# Antibody substitutions against an archaeal RNA polymerase subunit H

Target, DNA-directed RNA polymerase subunit H from the DPANN group: MVKKQIQIQDHVLLLKHKKLDDKALEGLLNKYNISPKQLPKVYKKDPALREIEDVKAGDIIEIERDSPTANKTKFYRVVVDG

Starting antibody Fv, numbered sequentially along each chain: VH: QVQLQESGPGLVKPSETLSLTCTVSGGSSSISNYPWGWIRQPPGKGLEWIGSIQFGEPTNYNPSLKSRVTISVDTSKNQFSLKMNSMTAADTAVYYCARISIRISVEFDGGLIKNFEYWGQGTLVTVSS VL: QSALTQPPSVSGAPGQRVAISCTGSSALIGRYSAVHWYQQLPRTAPKLLIYGASLRDSGVPDRFSGSQSGTSASLVITGLQPEDEADYFCQSVDSSTGGFVFGTGTKVTVL

Here is the predicted structure of the unmutated complex.
């Protein structure tokens, strides 16, 4: 009973956020052939971004589950001013 | 934060070759992960883009200068350089190096926007005999 | 010659509003090419103010604003301050060549 509650709480702390550099940004758009308008947004002041230096509107943030046991899944969001 | 510093001679004789180096320091940027540019400004006049380089890609030059300009990267020293042949008095200017930023614009069909976000302090190059 | 054209100078008293235009061909300003703005104080390097037509760079006061419509862009300074006396340049990328183009520059004088 107690062990199940502890395990559930640990999952929400495993998301990694990083800013893509310019070469990775271009590679991402080419690889997926996506319109940038289709990308979900994240606000520049979002607390998840506070440890990333020099975040500006128009940057792409890569979000990845940081778990040694989970399949790695990457999500991308474009930074906007809120 | 990334810092850029131009270095090279301040005086060049007519017909000789200018050689400038930009040293990139600070921040977590590797020179190979970003594009870089050279810009010049004659005293009292406007800004002129000379060329840009991204490691592993063809170099892009201002067509008006292309025949006498070479830009190169040295990843081991985290530097990029400008060589400009056949200097004349008209080439007297402040020379700036800069990092080019590439971002996404959601308002302009979500296209790429490119500008010069970080600049060196500039170095004056005078062409005089 | 492909050019971004700006007025050579504008002036205003402290507290007033000034606007600087930047005009060019559809390859330089338009759907696929946003305008960026730089401030250059005397004897210093240019500093990015506005990028992507209207986005302020970090630390830029909100009295600076930018807009773009058609083949024209504008930088507006409200509440003009003495320290705003500088040269201002627009810049874009030619959508047909990929080359970087700066505007002719505007000197702002605070009276």
């Amino acid at each position: 009973m107690v062990k199940k509650q502890i395990q559930i709480q640990d999952h929400v702390l495993l998301l990694k956020h990083k800013k893509l550099d310019d070469k990775a940004l271009e590679g991402l758009l080419n690889k997926y052939n996506i319109s940038p308008k289709q990308l979900p947004k994240v606000y520049k002041k979002d607390p998840a971004l506070r440890e990333i230096e020099d975040v500006k509107a128009g940057d792409i943030i890569e979000i990845e589950r940081d778990s040694p046991t989970a399949n790695k899944t990457k999500f991308y969001r474009v930074v906007v001013d809120g | 934060q990334v810092q850029l510093q131009e270095s090279g001679p301040g005086l060049v004789k007519p017909s000789e070759t200018l050689s400038l180096t930009c040293t990139v320091s600070g921040g977590s940027s590797s020179i190979s992960n970003y594009p870089w540019g050279w810009i010049r400004q004659p005293p009292g006049k406007g800004l002129e883009w000379i060329g840009s380089i991204q490691f592993g890609e063809p170099t892009n030059y201002n067509p008006s200068l292309k025949s006498r300009v070479t830009i190169s990267v040295d990843t081991s020293k985290n530097q990029f350089s400008l060589k400009m042949n056949s200097m004349t008095a008209a080439d007297t200017a402040v020379y700036y190096c800069a990092r080019i930023s590439i971002r996404i614009s959601v308002e302009f069909d979500g296209g790429l926007i490119k500008n010069f976000e970080y600049w060196g302090q500039g170095t004056l190059v005078t062409v005089s005999s | 010659q492909s050019a971004l054209t700006q007025p050579p100078s504008v002036s205003g008293a402290p507290g007033q509003r000034v606007a600087i235009s930047c005009t060019g061909s559809s390859a330089l300003i338009g759907r696929y090419s946003a305008v960026h703005w730089y401030q250059q104080l005397p004897r210093t390097a240019p500093k990015l103010l506005i990028y992507g037509a209207s986005l302020r760079d970090s630390g830029v006061p909100d009295r600076f604003s930018g807009s773009q419509s058609g083949t024209s862009a504008s930088l507006v300074i409200t509440g003009l301050q003495p320290e705003d006396e500088a040269d201002y340049f627009c810049q874009s990328v030619d959508s047909s060549t990929g080359g970087f183009v700066f505007g002719t520059g505007t000197k702002v004088t605070v009276l």

All structures and effects on binding described here are computed predictions, not measurements.

## Light CDR-L2 and heavy CDR-H3

Step 1 combines heavy Y118S with light Y51N/S58A, and predicted affinity is lower. In the reference, for now the starting design, heavy Y118 hydrogen bonds to target D54, light Y51 hydrogen bonds to the backbone of target A57, and light S58 only grazes target K56. The variant cannot be placed on the target with confidence, so its contacts are unknown. Serine and asparagine are polar but may be too short to reach the tyrosines' partners.

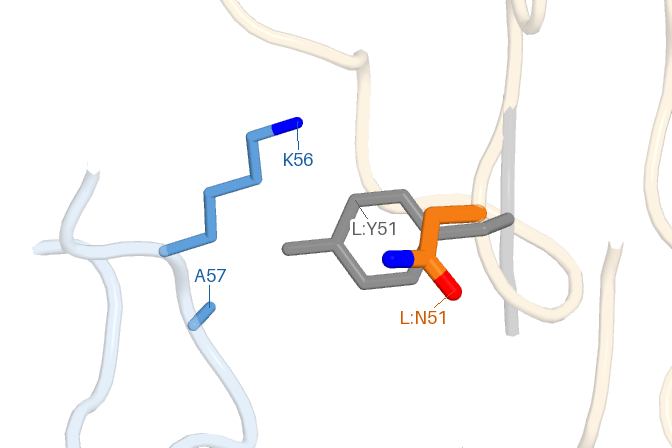
Light Y51N near target K56 and A57, with the variant laid onto the reference pose, the old side chain gray, the new one orange and target residues blue. Here and below, any dashes link polar atoms that lie close in one sampled model; the text counts only contacts that most of the models share.

Step 2, heavy R103E/I104L with light S58R, is predicted to impair binding. Heavy R103 forms a salt bridge with target D59 and packs against target K56 and G58, although it lies near the positive charges of target K19 and K56. Heavy I104 sits in a hydrophobic patch of target L25, L29, P36, I60 and V78, and its backbone hydrogen bonds to that of target G58.

No reliable pose emerges. Glutamate could repel target D59, leucine may fit the patch differently, and light R58 could add a positive charge near target K56. These effects cannot be separated.

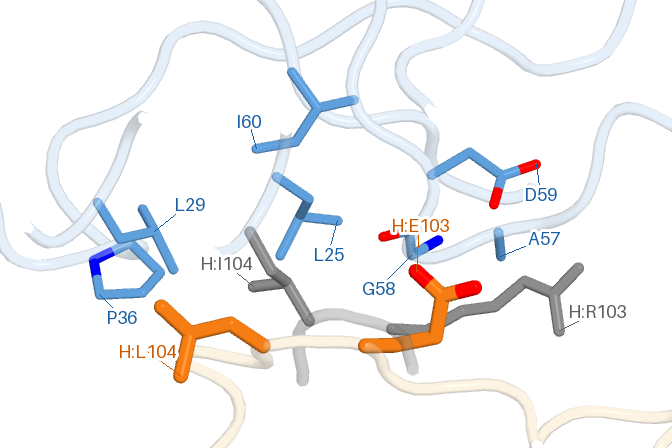
Heavy R103E/I104L, laid onto the reference pose, with target residues including L25, L29, P36, D59 and I60.

Step 3 makes heavy L112H alone, and predicted affinity falls. The leucine only brushes target L25, E26 and L29, yet with histidine the binding pose becomes uncertain. A polar ring probably suits the edge of this leucine-rich surface less well than an aliphatic side chain.

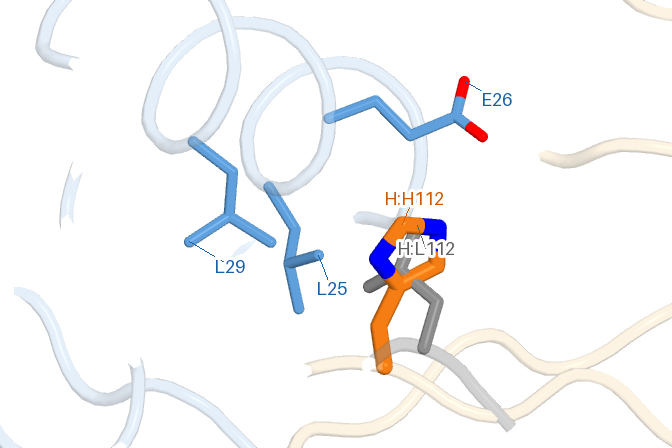
Heavy L112H beside target L25, E26 and L29.

In step 4, heavy Y118H leaves predicted affinity about the same. The hydrogen bond to target D54 disappears, and histidine makes no lasting contact in its place. That bond therefore seems dispensable, but with no gain the reference keeps tyrosine.

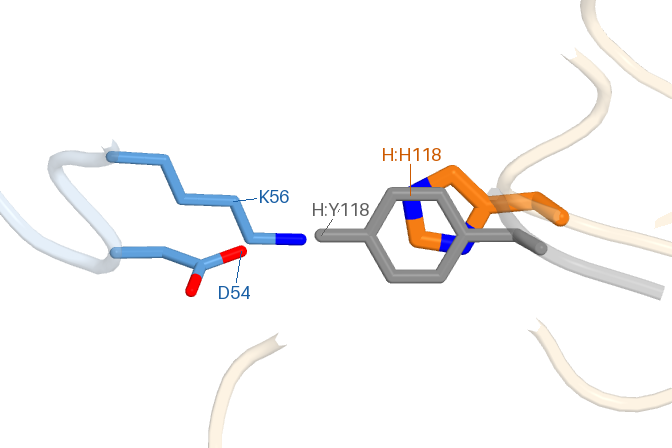
Heavy Y118H near target D54 and K56.

Step 5 tries heavy Y118L, which is predicted to impair binding and gives no dependable pose. Leucine cannot hydrogen bond to target D54, but histidine also gives up that bond without a penalty. A flat ring with some polarity may be what matters at this charged edge. That would also fit the serine in step 1, although it comes with other substitutions.

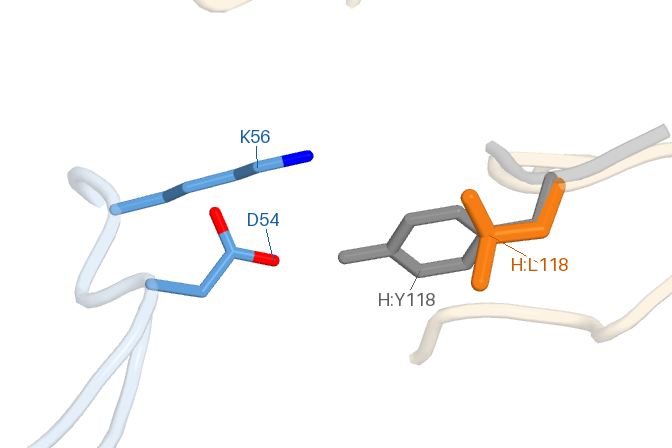
Heavy Y118L near target D54 and K56.

## The middle of CDR-H3 and the surrounding loops

Heavy F108H, in step 6, makes no appreciable difference to predicted affinity. Neither ring is in steady contact with the target, which probably explains the tolerance. Nearby, heavy V106 begins to pack against target V80, without an overall benefit. The substitution is not kept.

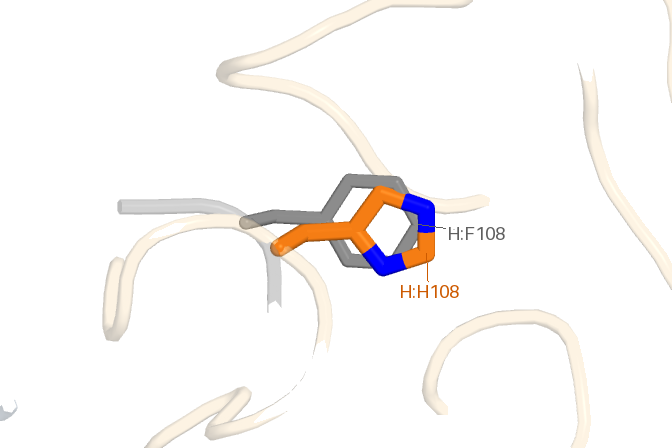
Heavy F108H, with no target residue close enough to be drawn.

Step 7 joins heavy I104V to light D57P/S96T, and predicted affinity is lower. Valine shortens the side chain in the hydrophobic patch, while proline removes the charge that light D57 uses for a salt bridge with target K56. Light S96 has no regular target contact to lose. The variant's pose is unresolved. Proline could also distort CDR-L2, but this combination cannot show which substitution is responsible.

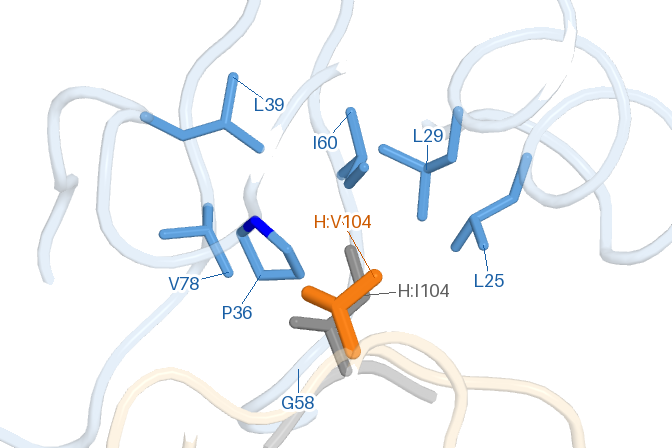
Heavy I104V among target L25, L29, P36, I60 and V78.

With heavy S32D/Q54A/R103S in step 8, predicted affinity is essentially unchanged. Heavy S32 lightly touches target K23, and heavy Q54 skims target K23 and E26; neither replacement holds a contact. Heavy S103 lacks the arginine's salt bridge to target D59 and instead packs against target P40.

The antibody adopts a different pose here, so the result does not show that the salt bridge is expendable in the original one. The reference stays as it is.

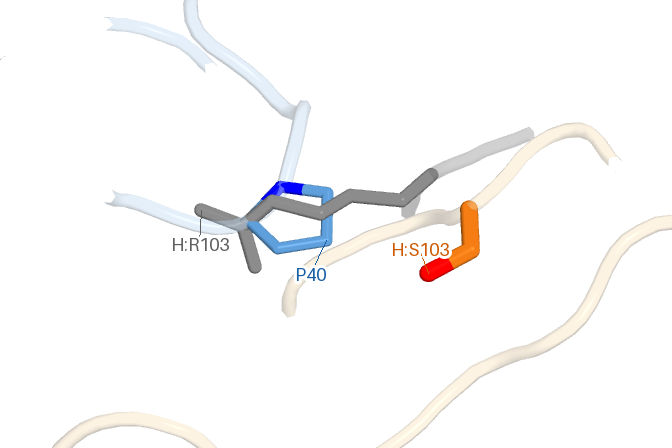
Heavy R103S near target P40, with the old binder laid onto the new pose.

Step 9, heavy Q54S/I104P with light D57P, is predicted to impair binding severely, and no credible pose is found. Heavy Q54 has only marginal contacts to give up, and light D57P again removes a salt-bridge partner for target K56. Proline at heavy 104 restricts the backbone and has no amide hydrogen, so it may upset both the pairing with target G58 and the fit into the hydrophobic patch. Its share of the loss is not isolated.

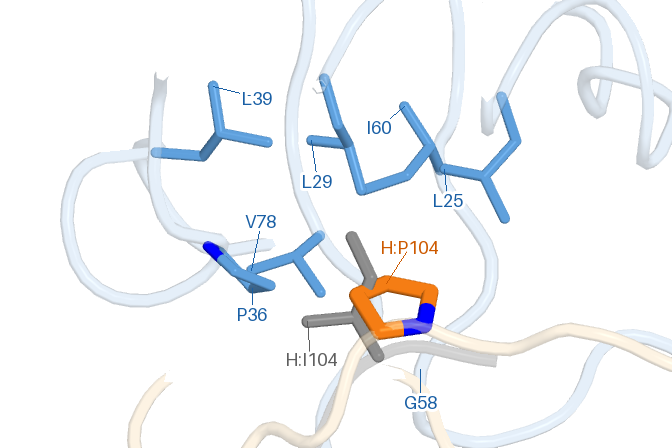
Heavy I104P with target G58 and the surrounding L25, L29, P36, I60 and V78.

Step 10 combines heavy I104V/S105D with light Y32G, and predicted affinity is higher. Heavy V104 keeps the backbone hydrogen bond to target G58 and packs against target P36, G58, I60 and V78, but no longer against L25 or L29. Heavy 105 and light 32 make no steady target contact before or after.

Elsewhere, heavy L112 now packs against target L25, heavy V106 meets target V80, and heavy N33 gains a backbone-to-backbone hydrogen bond with target D22. Heavy F55 loses its backbone hydrogen bond to target K23. The smaller valine may let CDR-H3 settle so that its neighbours share the hydrophobic surface, though no single substitution can be credited. All three are carried into the new reference.

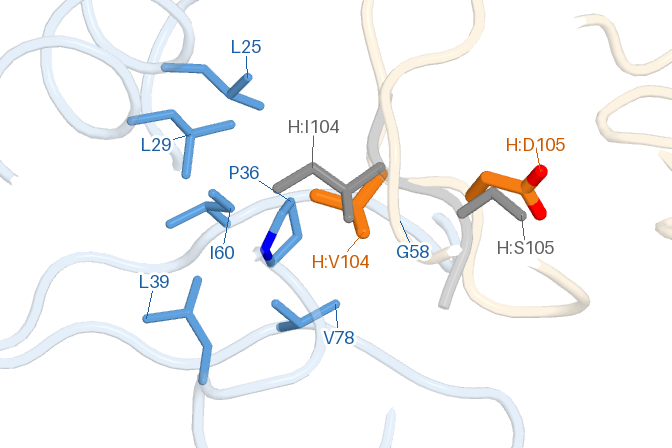
Heavy I104V/S105D with target residues including L25, L29, P36, G58, I60 and V78.

## The target helix from D22 to L29, and light CDR-L3

Predicted affinity is much lower in step 11, with heavy Y34K/S101H/I102K. In the reference, heavy Y34 packs against target D21 and D22, and heavy S101 just reaches D22. Heavy I102 packs against target D22 and hydrogen bonds to it through the backbone.

Lysines might seem a natural match for these acidic residues, yet the variant has no trustworthy pose. The close fit of the tyrosine and isoleucine may be worth more than added positive charge, and the larger histidine could also crowd the site.

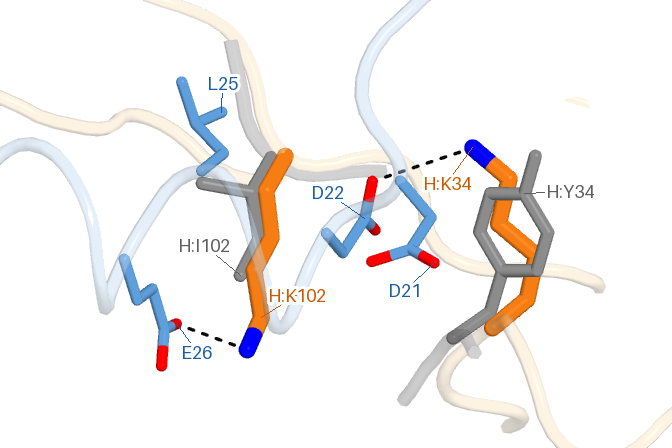
Heavy Y34K/I102K near target D21, D22, L25 and E26.

Step 12 tests light S96T alone, and predicted affinity holds level. Neither serine nor threonine makes a persistent target contact, and the substitution is not adopted. Since this change is neutral here and heavy V104 is accommodated in step 10, light D57P becomes the likeliest cause of the loss in step 7, although the backgrounds differ.

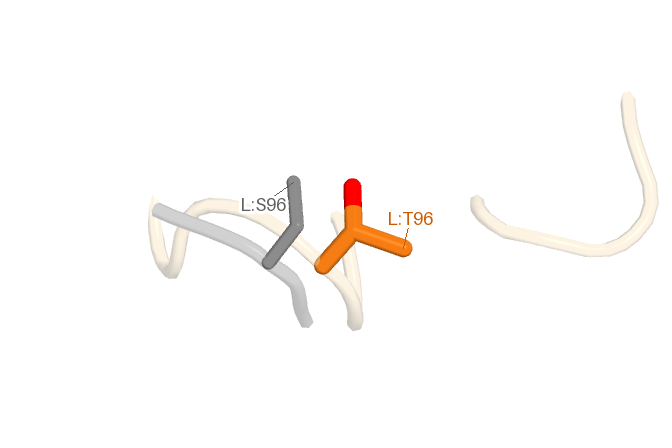
Light S96T, with no target residue near enough to be shown.

Heavy L112E, step 13, is predicted to impair binding greatly. The leucine now packs against target L25 and L29, and the glutamate variant cannot be positioned reliably. A carboxylate would be poorly solvated against those leucines and could be repelled by target E26. Together with the histidine in step 3, this suggests that heavy 112 needs a nonpolar side chain.

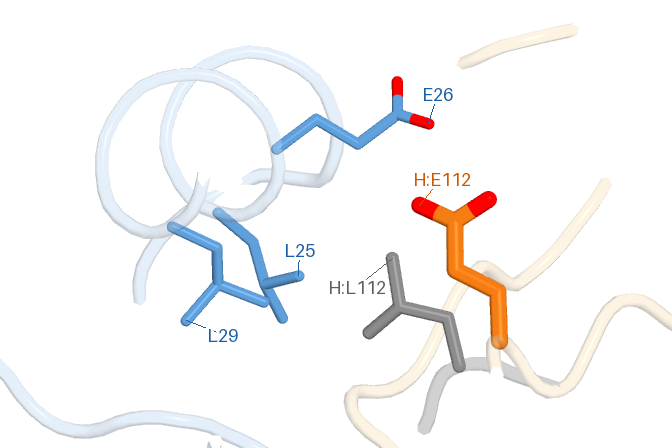
Heavy L112E, laid onto the reference pose, beside target L25, E26 and L29.

## Around target K56, and heavy CDR-H2

Step 14 makes light D57N, with little effect on predicted affinity. The salt bridge to target K56 becomes a hydrogen bond. A neutral polar partner of similar size appears sufficient, perhaps because heavy E117 offers the same lysine a negative charge. The reference retains aspartate.

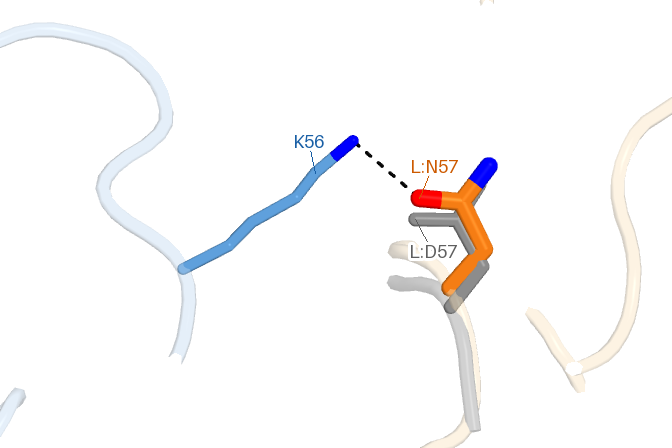
Light D57N beside target K56.

In step 15, heavy S101R lowers predicted affinity. The serine makes only a glancing contact with target D22, whereas the arginine puts its positive charge close to target K56. Heavy R103 gains packing against target D59, but heavy N33 loses its backbone hydrogen bond with target D22. Repulsion and extra bulk are plausible causes, and bulk would also fit the histidine included in step 11.

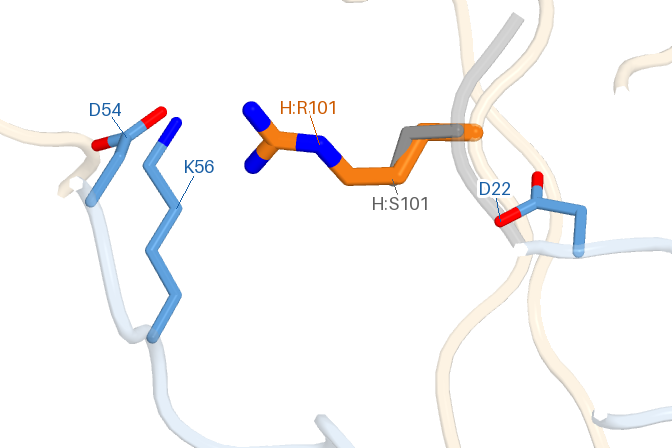
Heavy S101R with target D22, D54 and K56.

Step 16, heavy Q54R/V104I with light D57L, is predicted to impair binding. Several contacts look favorable: heavy R54 forms a salt bridge with target E26, the restored heavy I104 reaches target L25 again, and heavy L112 packs against target E26.

However, light L57 merely packs against target K56, with no salt bridge. Heavy N33 also loses its backbone hydrogen bonds with target D22 and K23, and heavy Y34 no longer packs against target D21. The weakened hold of CDR-H1 and the missing polar partner for the lysine may outweigh the gains, though the substitutions' separate effects are unknown.

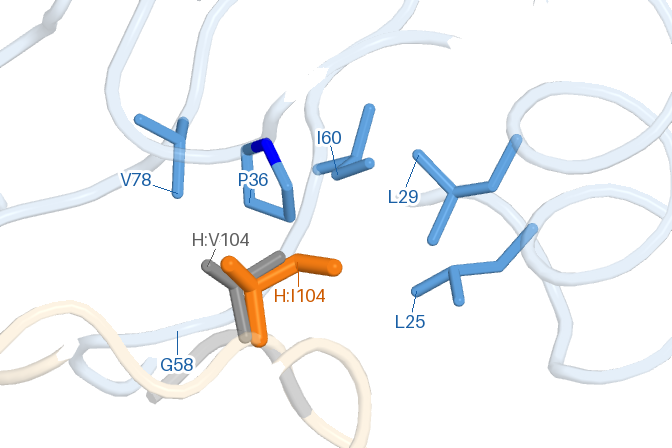
Heavy V104I among target L25, L29, P36, G58, I60 and V78.

With heavy P58K in step 17, predicted affinity is much higher. Neither proline nor lysine has a steady target contact, so direct contacts at this position do not explain the result. The change appears at nearby heavy F55, which now packs against target D22, K23 and E26. Removing the proline may free CDR-H2 to bring that ring onto the helix, and the lysine's charge might also help at a distance. The substitution is carried forward.

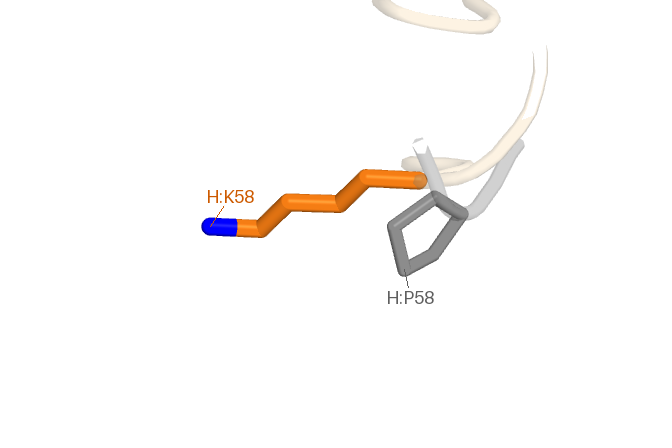
Heavy P58K, with no target residue close enough to be drawn.

## What the target wants from a binder

The best design overall carries heavy P58K/I104V/S105D and light Y32G. Its predicted affinity is much higher than that of the starting design, and its modelled interface is moderately confident.

Final design: VH: QVQLQESGPGLVKPSETLSLTCTVSGGSSSISNYPWGWIRQPPGKGLEWIGSIQFGEKTNYNPSLKSRVTISVDTSKNQFSLKMNSMTAADTAVYYCARISIRVDVEFDGGLIKNFEYWGQGTLVTVSS VL: QSALTQPPSVSGAPGQRVAISCTGSSALIGRGSAVHWYQQLPRTAPKLLIYGASLRDSGVPDRFSGSQSGTSASLVITGLQPEDEADYFCQSVDSSTGGFVFGTGTKVTVL

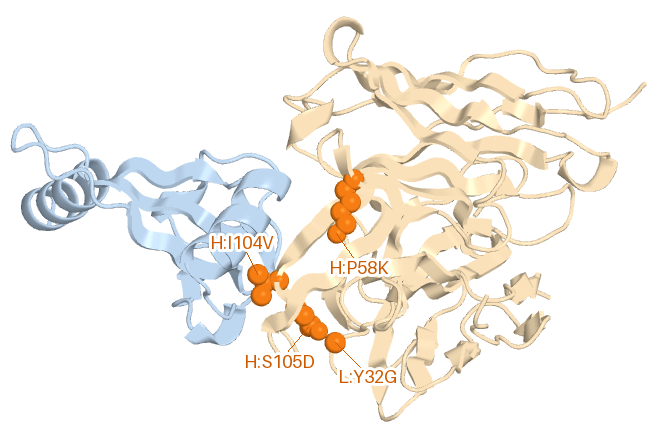
The whole final complex, with the target pale blue, the binder pale orange and side chains that differ from the start as orange spheres.

The predictions favor nonpolar side chains over the target's hydrophobic patch. Heavy V104 covers target P36, I60 and V78 while pairing its backbone with target G58, heavy L112 covers target L25 and L29, and heavy V106 rests on target V80. Valine or isoleucine fits at heavy 104, with valine in the best design.

At the start of the target helix, the predictions favor close packing and backbone hydrogen bonds. Heavy N33, Y34, P35 and I102 gather around target D21 and D22, the heavy F55 ring lies against target D22, K23 and E26, and heavy Q54 hydrogen bonds to target E26. Lysine in place of proline at heavy 58 supports this region, apparently indirectly.

Along the target's charged edge, polar partners are favored. Heavy R103 pairs with target D59, while heavy E117 and light D57 pair with target K56, and asparagine is tolerated at light 57. Heavy Y118 and light S58 hydrogen bond to target D54, with histidine an acceptable ring at heavy 118. Light Y51 and L55 meet target A57.

The predictions argue against histidine or glutamate at heavy 112, leucine at heavy 118 and arginine at heavy 101. On the weaker evidence of combined substitutions, they also disfavor proline at heavy 104 or light 57 and lysines at heavy 34 and 102. A new salt bridge is no guarantee of higher predicted affinity when existing backbone contacts are lost with it.